The target, a DUF2624 family protein from Bacillota (possibly a single domain of it), had the sequence: MKDMNALNHKLQTMTRKELETICKAHNCKINDENLSIALQLMKNNPSSILIEEYQIIFLIELKKETSKEISDEFKDVLKHDFIHDIELLH

The starting binder, an antibody Fv, had the sequence: VH: QVQLQQSGPRLVRPSQTLSLTCAISGDSVSSGFSAWSWIRQSPSRGLEWLGRTYLRSSWRNDYAVSVKSRITVNPDTSRNQFTLQLNSVTPEDTALYYCARASDGTPLYLIDYWGQGTLVTVSS VL: QSALTQPASVSGSPGQSITISCTGTSSNIGRLNLVTWYQQHPDKAPKVLLYYVNKRPSGVSSRFSGSKSGNTASLTISGLQAEDQADYHCSSADDDLNFVFGGGTKLTVL

Modelled complex:
């Protein structure tokens, strides 16, 4: 879909600072190291973010790369319409 | 098209190390979208996933509990291939060994390409 | 011992429908929608028939369909044909995204 390509473009150009801002807006504070890890995972497998059904895969990968605590915090970010937050970038 | 070409010995003696190689064409072993697995098949156990190597934030490995103490799966980025090493083999490790790719540009964990298979016999 | 339980064999006549079950646990089939079905003809590598429970790759006949309820996934083959005679394997993933397989089902077309 055209909208999915536009969303992925925004995801691929998202900066760590932009992700931090989105996380803080949802009362989720993740340090720079873990933000960089999460961002890399998203950019490497955009379907795991942009398709709600597959977001469980991202959360499992994030837990493996960081911790259960970080993954649980990001679960809340995803529930607060994270795809819309990406759409609003740029 | 992705193609996986296996190579390695077909006969291994007990207590030795089984070593197999999987050469990749049509994709990169360092692709952030893919994971590279070894799977074996025997009449008694059917299909059995052994482990994988893949690149995300860093190179990672996951191994099945049944072989975790004996297995290593390594990428070789310069040759665009990955390897299986299974130490201390016994006749119970006799099987048809496949390498496989998971993913084709959709979410991870779809095994979509298989190598041709290598029947490895462990015998004295 | 397989992580997922399949019947060892099933049979059917041309034109009939058959269903192959695949039972796991709440930590794999019951939790994740990563159910894949493979068809394997003799001396060939397994080939994907269905993924994510019920999705068909390009080139796979609509005679193959899938479903899931609780901890059990099902593959249904309608309009059975002679070339459907093969082994059928299910797989899923556990909470660590490690693959688990069923023991396989031999389908005989009589």
């Amino acid at each position: 879909m055209k909208d999915m390509n536009a969303l992925n473009h925004k995801l691929q150009t998202m900066t760590r600072k932009e992700l931090e801002t989105i996380c803080k807006a949802h009362n989720c504070k993740i340090n720079d190291e873990n933000l960089s890890i999460a961002l890399q995972l998203m950019k490497n497998n955009p379907s795991s973010i942009l398709i709600e059904e597959y977001q469980i895969i991202f959360l499992i990968e994030l837990k493996k790369e960081t911790s259960k605590e970080i993954s649980d915090e990001f679960k809340d970010v995803l529930k607060h319409d994270f795809i819309h937050d990406i759409e609003l970038l740029h | 098209q992705v193609q996986l070409q296996q190579s390695g010995p077909r006969l291994v003696r007990p207590s030795q190390t089984l070593s197999l190689t999987c050469a990749i064409s049509g994709d990169s072993v360092s692709s952030g979208f893919s994971a590279w697995s070894w799977i074996r098949q025997s009449p008694s156990r059917g299909l059995e996933w052994l482990g994988r190597t893949y690149l995300r934030s860093s190179w990672r490995n996951d191994y099945a509990v049944s072989v975790k103490s004996r297995i290593t799966v390594n990428p070789d980025t310069s040759r665009n291939q990955f390897t299986l090493q299974l130490n201390s083999v016994t006749p119970e490790d006799t099987a048809l060994y496949y390498c496989a790719r998971a993913s084709d540009g959709t979410p991870l964990y779809l095994i979509d390409y298989w190598g041709q298979g290598t029947l490895v016999t462990v015998s004295s | 011992q397989s992580a997922l339980t399949q019947p060892a064999s099933v049979s059917g006549s041309p034109g009939q429908s058959i269903t192959i079950s695949c039972t796991g646990t709440s930590s794999n089939i019951g939790r994740l929608n990563l159910v894949t079905w493979y068809q394997q003809h003799p001396d060939k590598a397994p080939k994907v028939l269905l993924y994510y429970v019920n999705k068909r790759p390009s080139g796979v006949s609509s005679r193959f369909s899938g479903s899931k309820s609780g901890n059990t996934a099902s593959l249904t083959i309608s309009g059975l044909q002679a070339e459907d005679q093969a082994d059928y394997h299910c797989s899923s993933a556990d909470d660590d995204l490690n693959f688990v397989f069923g023991g396989g089902t031999k389908l005989t077309v009589l």

Numbering is sequential along each chain and follows no antibody scheme. Binder residues are marked VH or VL, and all others belong to the target. Structures and binding outcomes alike were computed, not measured.

The site was mostly helical, with a nonpolar patch (Tyr54, Ile56, Ile57, Ile60) beside a charged stretch (Glu61, Lys64, Glu65). In the starting model, the VL loops covered the patch, and VH Tyr109 reached both Ile57 and Glu61. VH Arg60 and VH Asp62 formed salt bridges with Glu65 and Lys64, respectively.

## Trial 1: VH Gly105 to Glu and VH Thr106 to Pro

Both replacements lay in CDR-H3, where VH Gly105 had grazed Ser47 and VH Thr106 had grazed Asn45. The variant was predicted to bind the target better and became the parent sequence. VH Pro106 rested against Ser47 and target Tyr54, while VH Glu105 found no lasting partner. Elsewhere, VH Tyr54 gained a hydrogen bond to Lys64. Proline may have stiffened the loop while adding a packing surface, but neither replacement was tested alone.

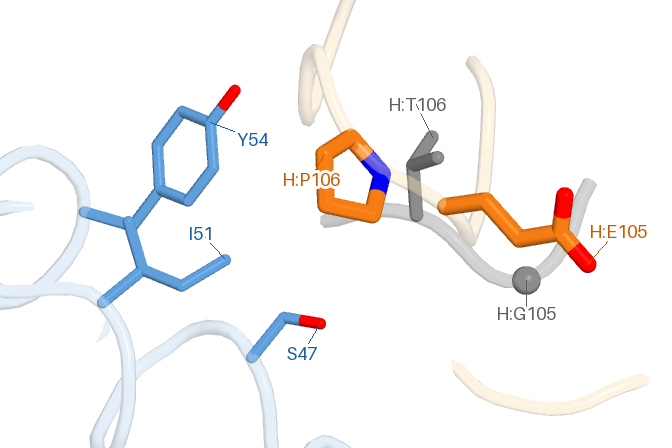
VH Gly105 to Glu and VH Thr106 to Pro, with old side chains in gray, new ones in orange, and target Ser47, Ile51 and Tyr54 in blue. Each close-up shows one of several predicted models, with close polar atoms joined by dashes; the discussion ignores those that don't recur across predictions.

## Trial 2: VL Leu97 to Phe

VL Leu97 in CDR-L3 had packed against Ile57, Ile60 and Glu61. With Phe there, the design ranked below the parent sequence in predicted binding and was set aside. The ring reached the same residues, but contacts shifted elsewhere, and VH Tyr54 lost its hydrogen bond to Lys64. The extra bulk may have disturbed the seating of the Fv.

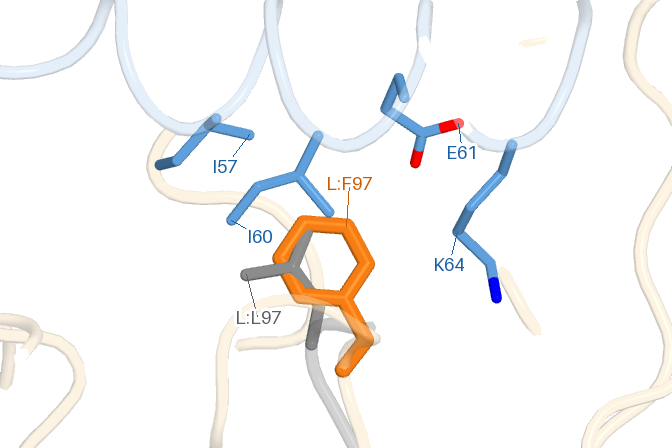
VL Leu97 to Phe, with target Ile57, Ile60, Glu61 and Lys64.

## Trial 3: VH Phe33 to Ser

VH Phe33 in CDR-H1 had lain against Asn45, Ile57 and Glu61. The Ser variant was predicted to outperform the parent sequence and was carried forward. VH Ser33 only brushed Asn44, and some CDR-H3 packing was lost. However, VH Arg56 gained a backbone hydrogen bond to Gln40, VH Ser57 met Ile37, and VH Asp104 met Asn45. Removing the ring probably let CDR-H2 settle closer to the target.

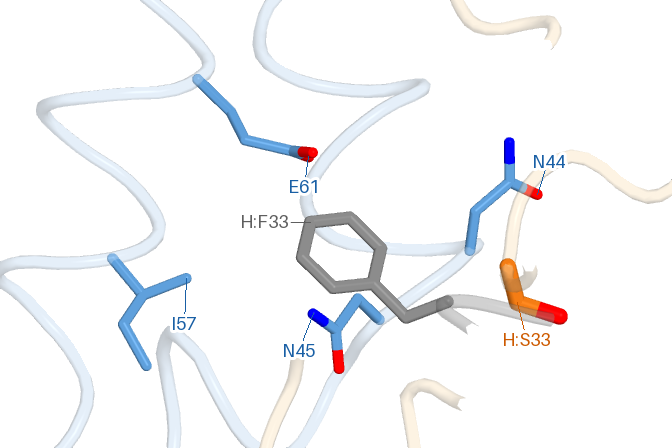
VH Phe33 to Ser, with target Asn44, Asn45, Ile57 and Glu61.

## Trial 4: VH Asp104 to His

VH Asp104 in CDR-H3 had leaned on Asn45. Its replacement by His had essentially no effect on predicted binding and was not kept. Histidine preserved that packing and added hydrogen bonds to Asn45 and Glu61. These may have only repaid the cost of removing water from the polar groups.

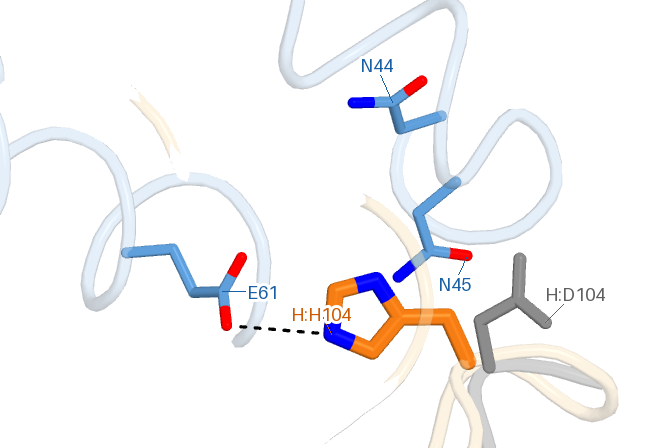
VH Asp104 to His, with target Asn44, Asn45 and Glu61.

## Trial 5: VH Tyr109 to Gln and VL Leu97 to Ala

VH Tyr109 in CDR-H3 had packed against Ile57 and Glu61 and hydrogen-bonded to the latter, while VL Leu97 had covered Ile60. Modelled engagement of the target waned sharply, so the parent sequence stood. VH Gln109 scarcely reached Ile57, and VL Ala97 scarcely reached Ile60. New contacts elsewhere, including a salt bridge from VL Asp96 to Lys63, did not compensate. Lost nonpolar packing was a likely cause, although the share of each replacement was unresolved.

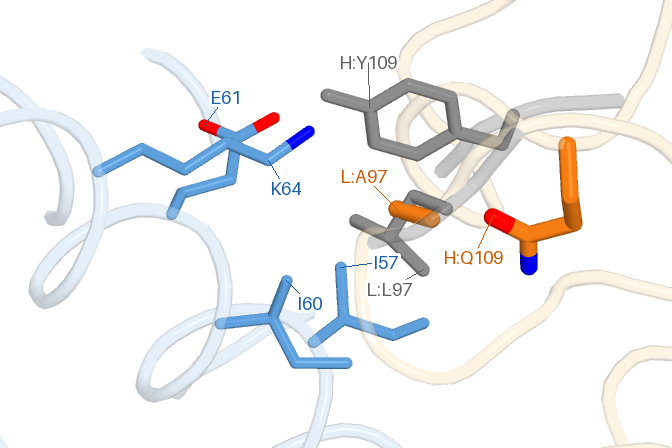
VH Tyr109 to Gln and VL Leu97 to Ala, with target Ile57, Ile60, Glu61 and Lys64.

## Trial 6: VH Ser58 to Met and VH Arg60 to Asp

In CDR-H2, VH Ser58 had lightly touched Glu65. VH Arg60 had lain along Lys64 and Glu65, hydrogen-bonding to the backbone of the first and forming a salt bridge with the second. The variant was predicted to bind far worse and was dropped. VH Met58 remained marginal, whereas VH Asp60 placed a negative charge near Glu65. Exchanging attraction for repulsion plausibly explained the loss, but a contribution from the methionine could not be excluded.

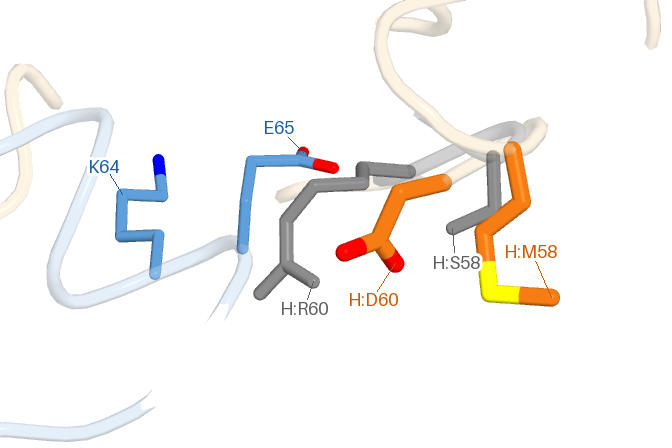
VH Ser58 to Met and VH Arg60 to Asp, with target Lys64 and Glu65.

## Trial 7: VH Glu105 to Gln

In the model of the current parent sequence, VH Glu105 hydrogen-bonded to Ser47. With Gln, the design ranked alongside that parent in predicted binding, and Glu was retained. Glutamine made no persistent contact, and the bond from VH Arg56 to Gln40 also disappeared. Neither the negative charge nor the Ser47 bond therefore appeared important.

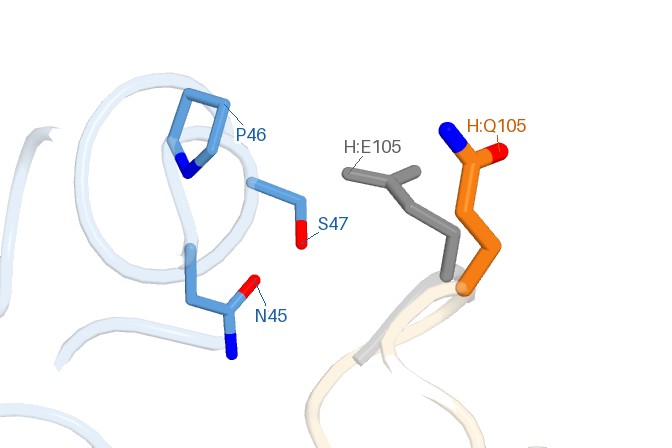
VH Glu105 to Gln, with target Asn45, Pro46 and Ser47.

## Trial 8: VH Pro107 to Arg

VH Pro107 in CDR-H3 had sat against target Tyr54. The Arg variant was predicted to roughly match the parent sequence and was not adopted. The new side chain held no stable contact, and VH Arg56 and VL Leu32 lost some of theirs. VH Leu108, however, now met target Tyr54 and may have stood in for the proline.

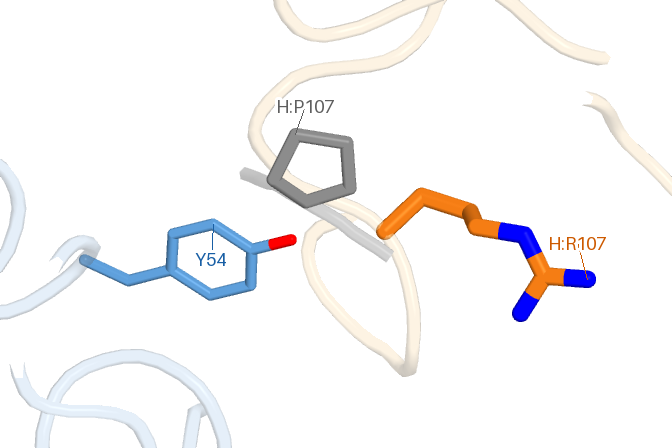
VH Pro107 to Arg, with target Tyr54.

## Trial 9: VH Tyr54 to Phe

VH Tyr54 in CDR-H2 had made only glancing contact with Lys64 in this parent sequence. Replacement by Phe weakened predicted binding and was discarded. The ring had no consistent partner, and VH Arg56 no longer packed against Glu61. The missing hydroxyl had bonded to Lys64 in an earlier model, which suggested a useful, if intermittent, polar interaction.

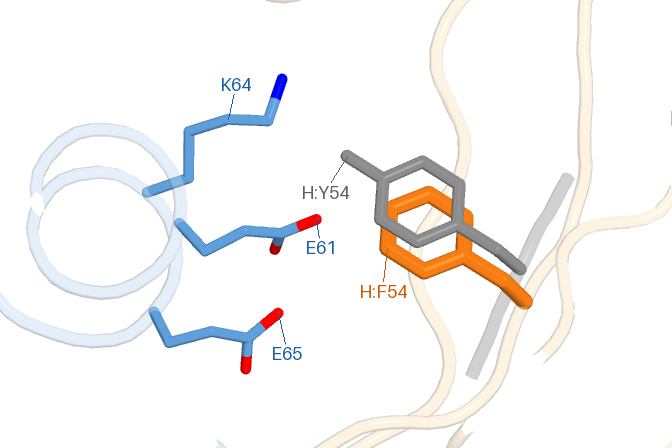
VH Tyr54 to Phe, with target Glu61, Lys64 and Glu65.

## Trial 10: VL Leu34 to Lys

VL Leu34 in CDR-L1 had packed against Ile57. Computed engagement of the target by the Lys variant waned, and Leu stayed. Lysine only skimmed Ile57, although VL Leu97 picked up contact with that residue. A flexible, charged side chain was probably a poorer partner for the nonpolar patch.

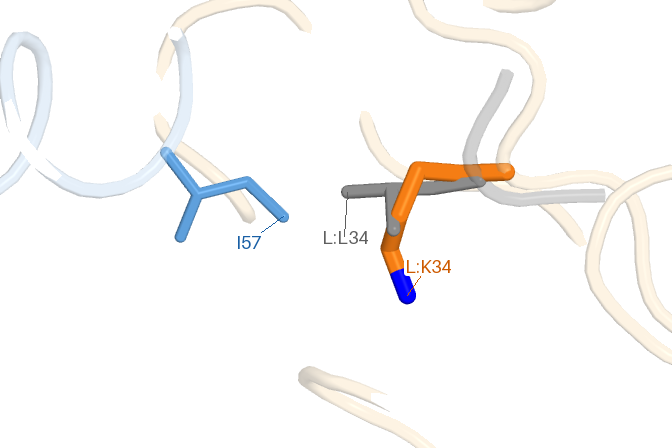
VL Leu34 to Lys, with target Ile57.

## Trial 11: VH Tyr109 to Lys

VH Tyr109, which had contacted Ile57 and hydrogen-bonded to Glu61, was now replaced alone. The Lys variant was predicted to bind about as well, leaving the parent sequence unchanged. VH Lys109 gave up Ile57 but packed against Glu61 and formed a salt bridge with it, while VH Arg56 lost its own bridge to that residue. One charge pair seemed to substitute for another, and the aromatic ring appeared dispensable when Glu61 stayed engaged.

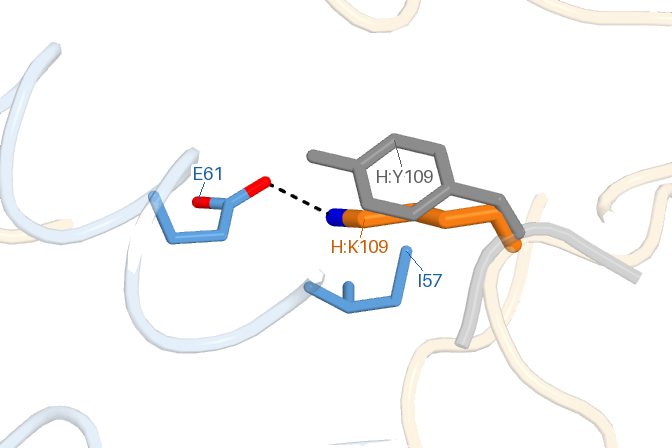
VH Tyr109 to Lys, with target Ile57 and Glu61.

## Trial 12: VH Pro107 to Glu

VH Pro107, still resting on target Tyr54, was exchanged for an acidic residue. The design ranked far below the parent sequence in predicted binding and was not kept. VH Glu107 nevertheless packed against target Tyr54 and hydrogen-bonded to it, so its direct contacts did not explain the result. Because Arg had been tolerated, loss of the proline alone was an unlikely cause. Added negative charge near a helix bearing Glu53 and Glu61 was one possibility.

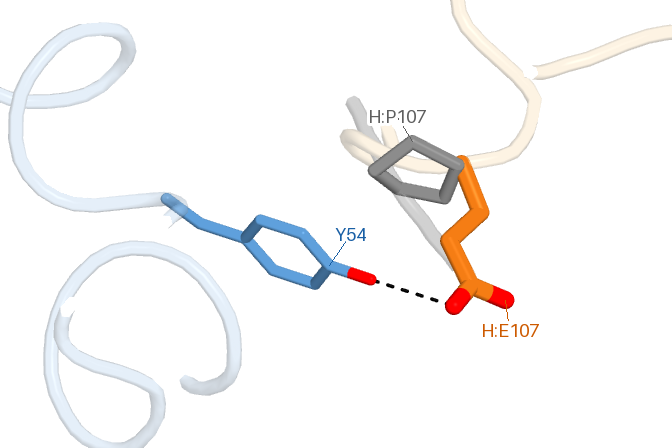
VH Pro107 to Glu, with target Tyr54.

## Trial 13: VL Lys55 to His

VL Lys55 in CDR-L2 had just reached Glu53 and target Tyr54. The His variant was expected to roughly equal the parent sequence as a binder and was not carried forward. Histidine touched the same residues just as faintly, consistent with a peripheral position that contributed little.

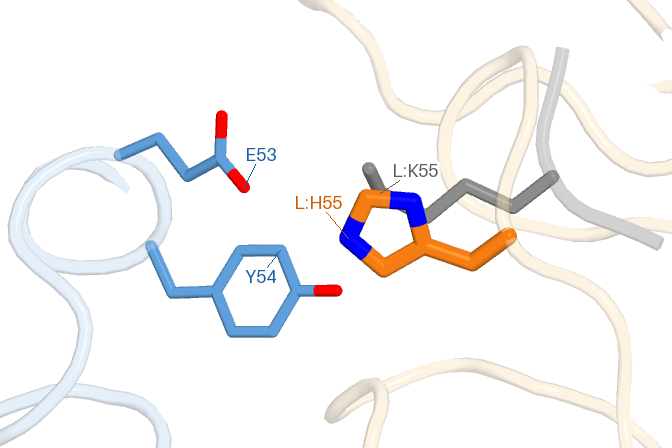
VL Lys55 to His, with target Glu53 and Tyr54.

## Trial 14: VH Leu108 to Gly

VH Leu108 in CDR-H3 had rested on Ile57. Its replacement by Gly improved predicted binding, and the variant became the parent sequence. Glycine made no lasting contact and VH Asp104 left Asn45, but VH Pro106 regained its packing against target Tyr54. A smaller, more flexible residue may have let the neighbouring prolines sit better on the target.

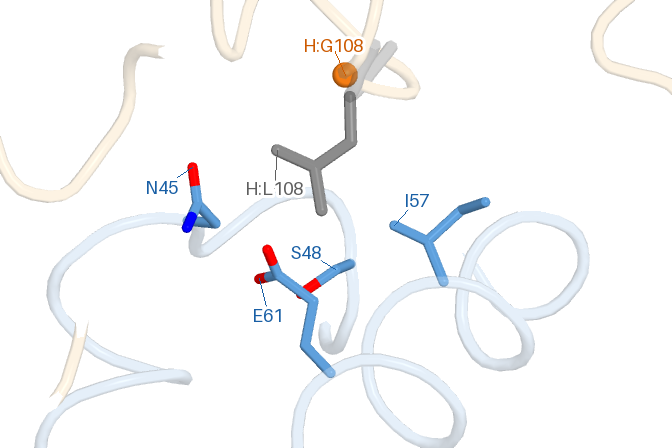
VH Leu108 to Gly, with target Asn45, Ser48, Ile57 and Glu61.

## Trial 15: VH Arg56 to His and VL Leu97 to Arg

VH Arg56 in CDR-H2 had packed against Leu41, Glu61 and Glu65, with a salt bridge to Glu61 and a backbone hydrogen bond to Gln40. VL Leu97 had covered Ile60. Predicted engagement of the target fell steeply, and the parent sequence was retained. The variant could not be placed reliably on the target, so its contacts were unknown. Losing the salt bridge and bringing a charge to the nonpolar patch could each have contributed.

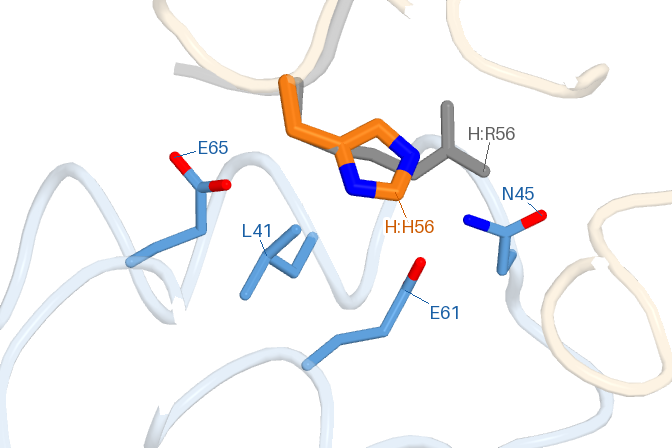
VH Arg56 to His, with the variant laid onto the pose of the parent sequence, beside target Leu41, Asn45, Glu61 and Glu65.

## Resulting design and target preferences

The best design combined VH Phe33 to Ser, VH Gly105 to Glu, VH Thr106 to Pro and VH Leu108 to Gly, with VL unchanged. It was predicted to bind far better than the starting Fv, and its interface was modelled with confidence.

Its sequence was: VH: QVQLQQSGPRLVRPSQTLSLTCAISGDSVSSGSSAWSWIRQSPSRGLEWLGRTYLRSSWRNDYAVSVKSRITVNPDTSRNQFTLQLNSVTPEDTALYYCARASDEPPGYLIDYWGQGTLVTVSS VL: QSALTQPASVSGSPGQSITISCTGTSSNIGRLNLVTWYQQHPDKAPKVLLYYVNKRPSGVSSRFSGSKSGNTASLTISGLQAEDQADYHCSSADDDLNFVFGGGTKLTVL

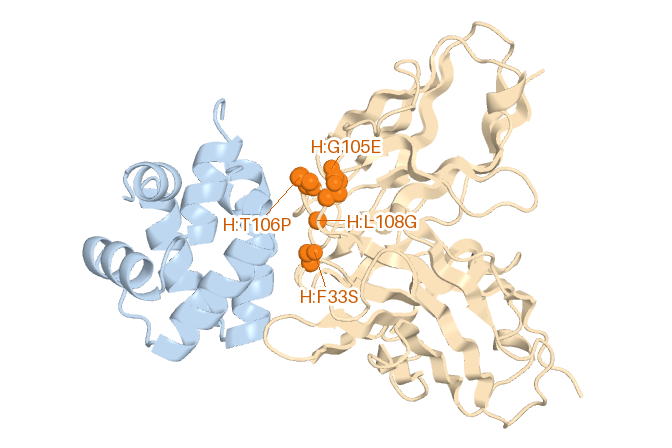
The whole final complex, with the target in pale blue, the binder in pale orange, and side chains that differ from the start as orange spheres.

Along the charged stretch, the predictions favored complementary charges: VH Arg56 facing Glu61, VH Arg60 facing Glu65, and VH Asp62 facing Lys64. The arginines were replaced only in paired trials, and the role of the aspartate rested on contacts alone. VH position 54 did better with the tyrosine hydroxyl, while VH position 109 accepted Tyr or Lys, both of which engaged Glu61.

Over Ile57 and Ile60, the predictions favored medium-sized aliphatic side chains, as in VL Leu34 and VL Leu97. In the final model, VL Leu32 also covered the patch, and VL Tyr52, VH Pro106 and VH Pro107 met target Tyr54. Small residues were preferred at VH positions 33 and 108, apparently because they let nearby residues fit.

The predictions argued against Lys at VL position 34, Phe at VL position 97 and Glu at VH position 107. Paired trials also cast doubt on Asp at VH position 60 and on Ala or Arg at VL position 97. Extra hydrogen bonds alone did not ensure a predicted gain. The favored binder kept its charge pairs and leucine packing while shedding bulk around them.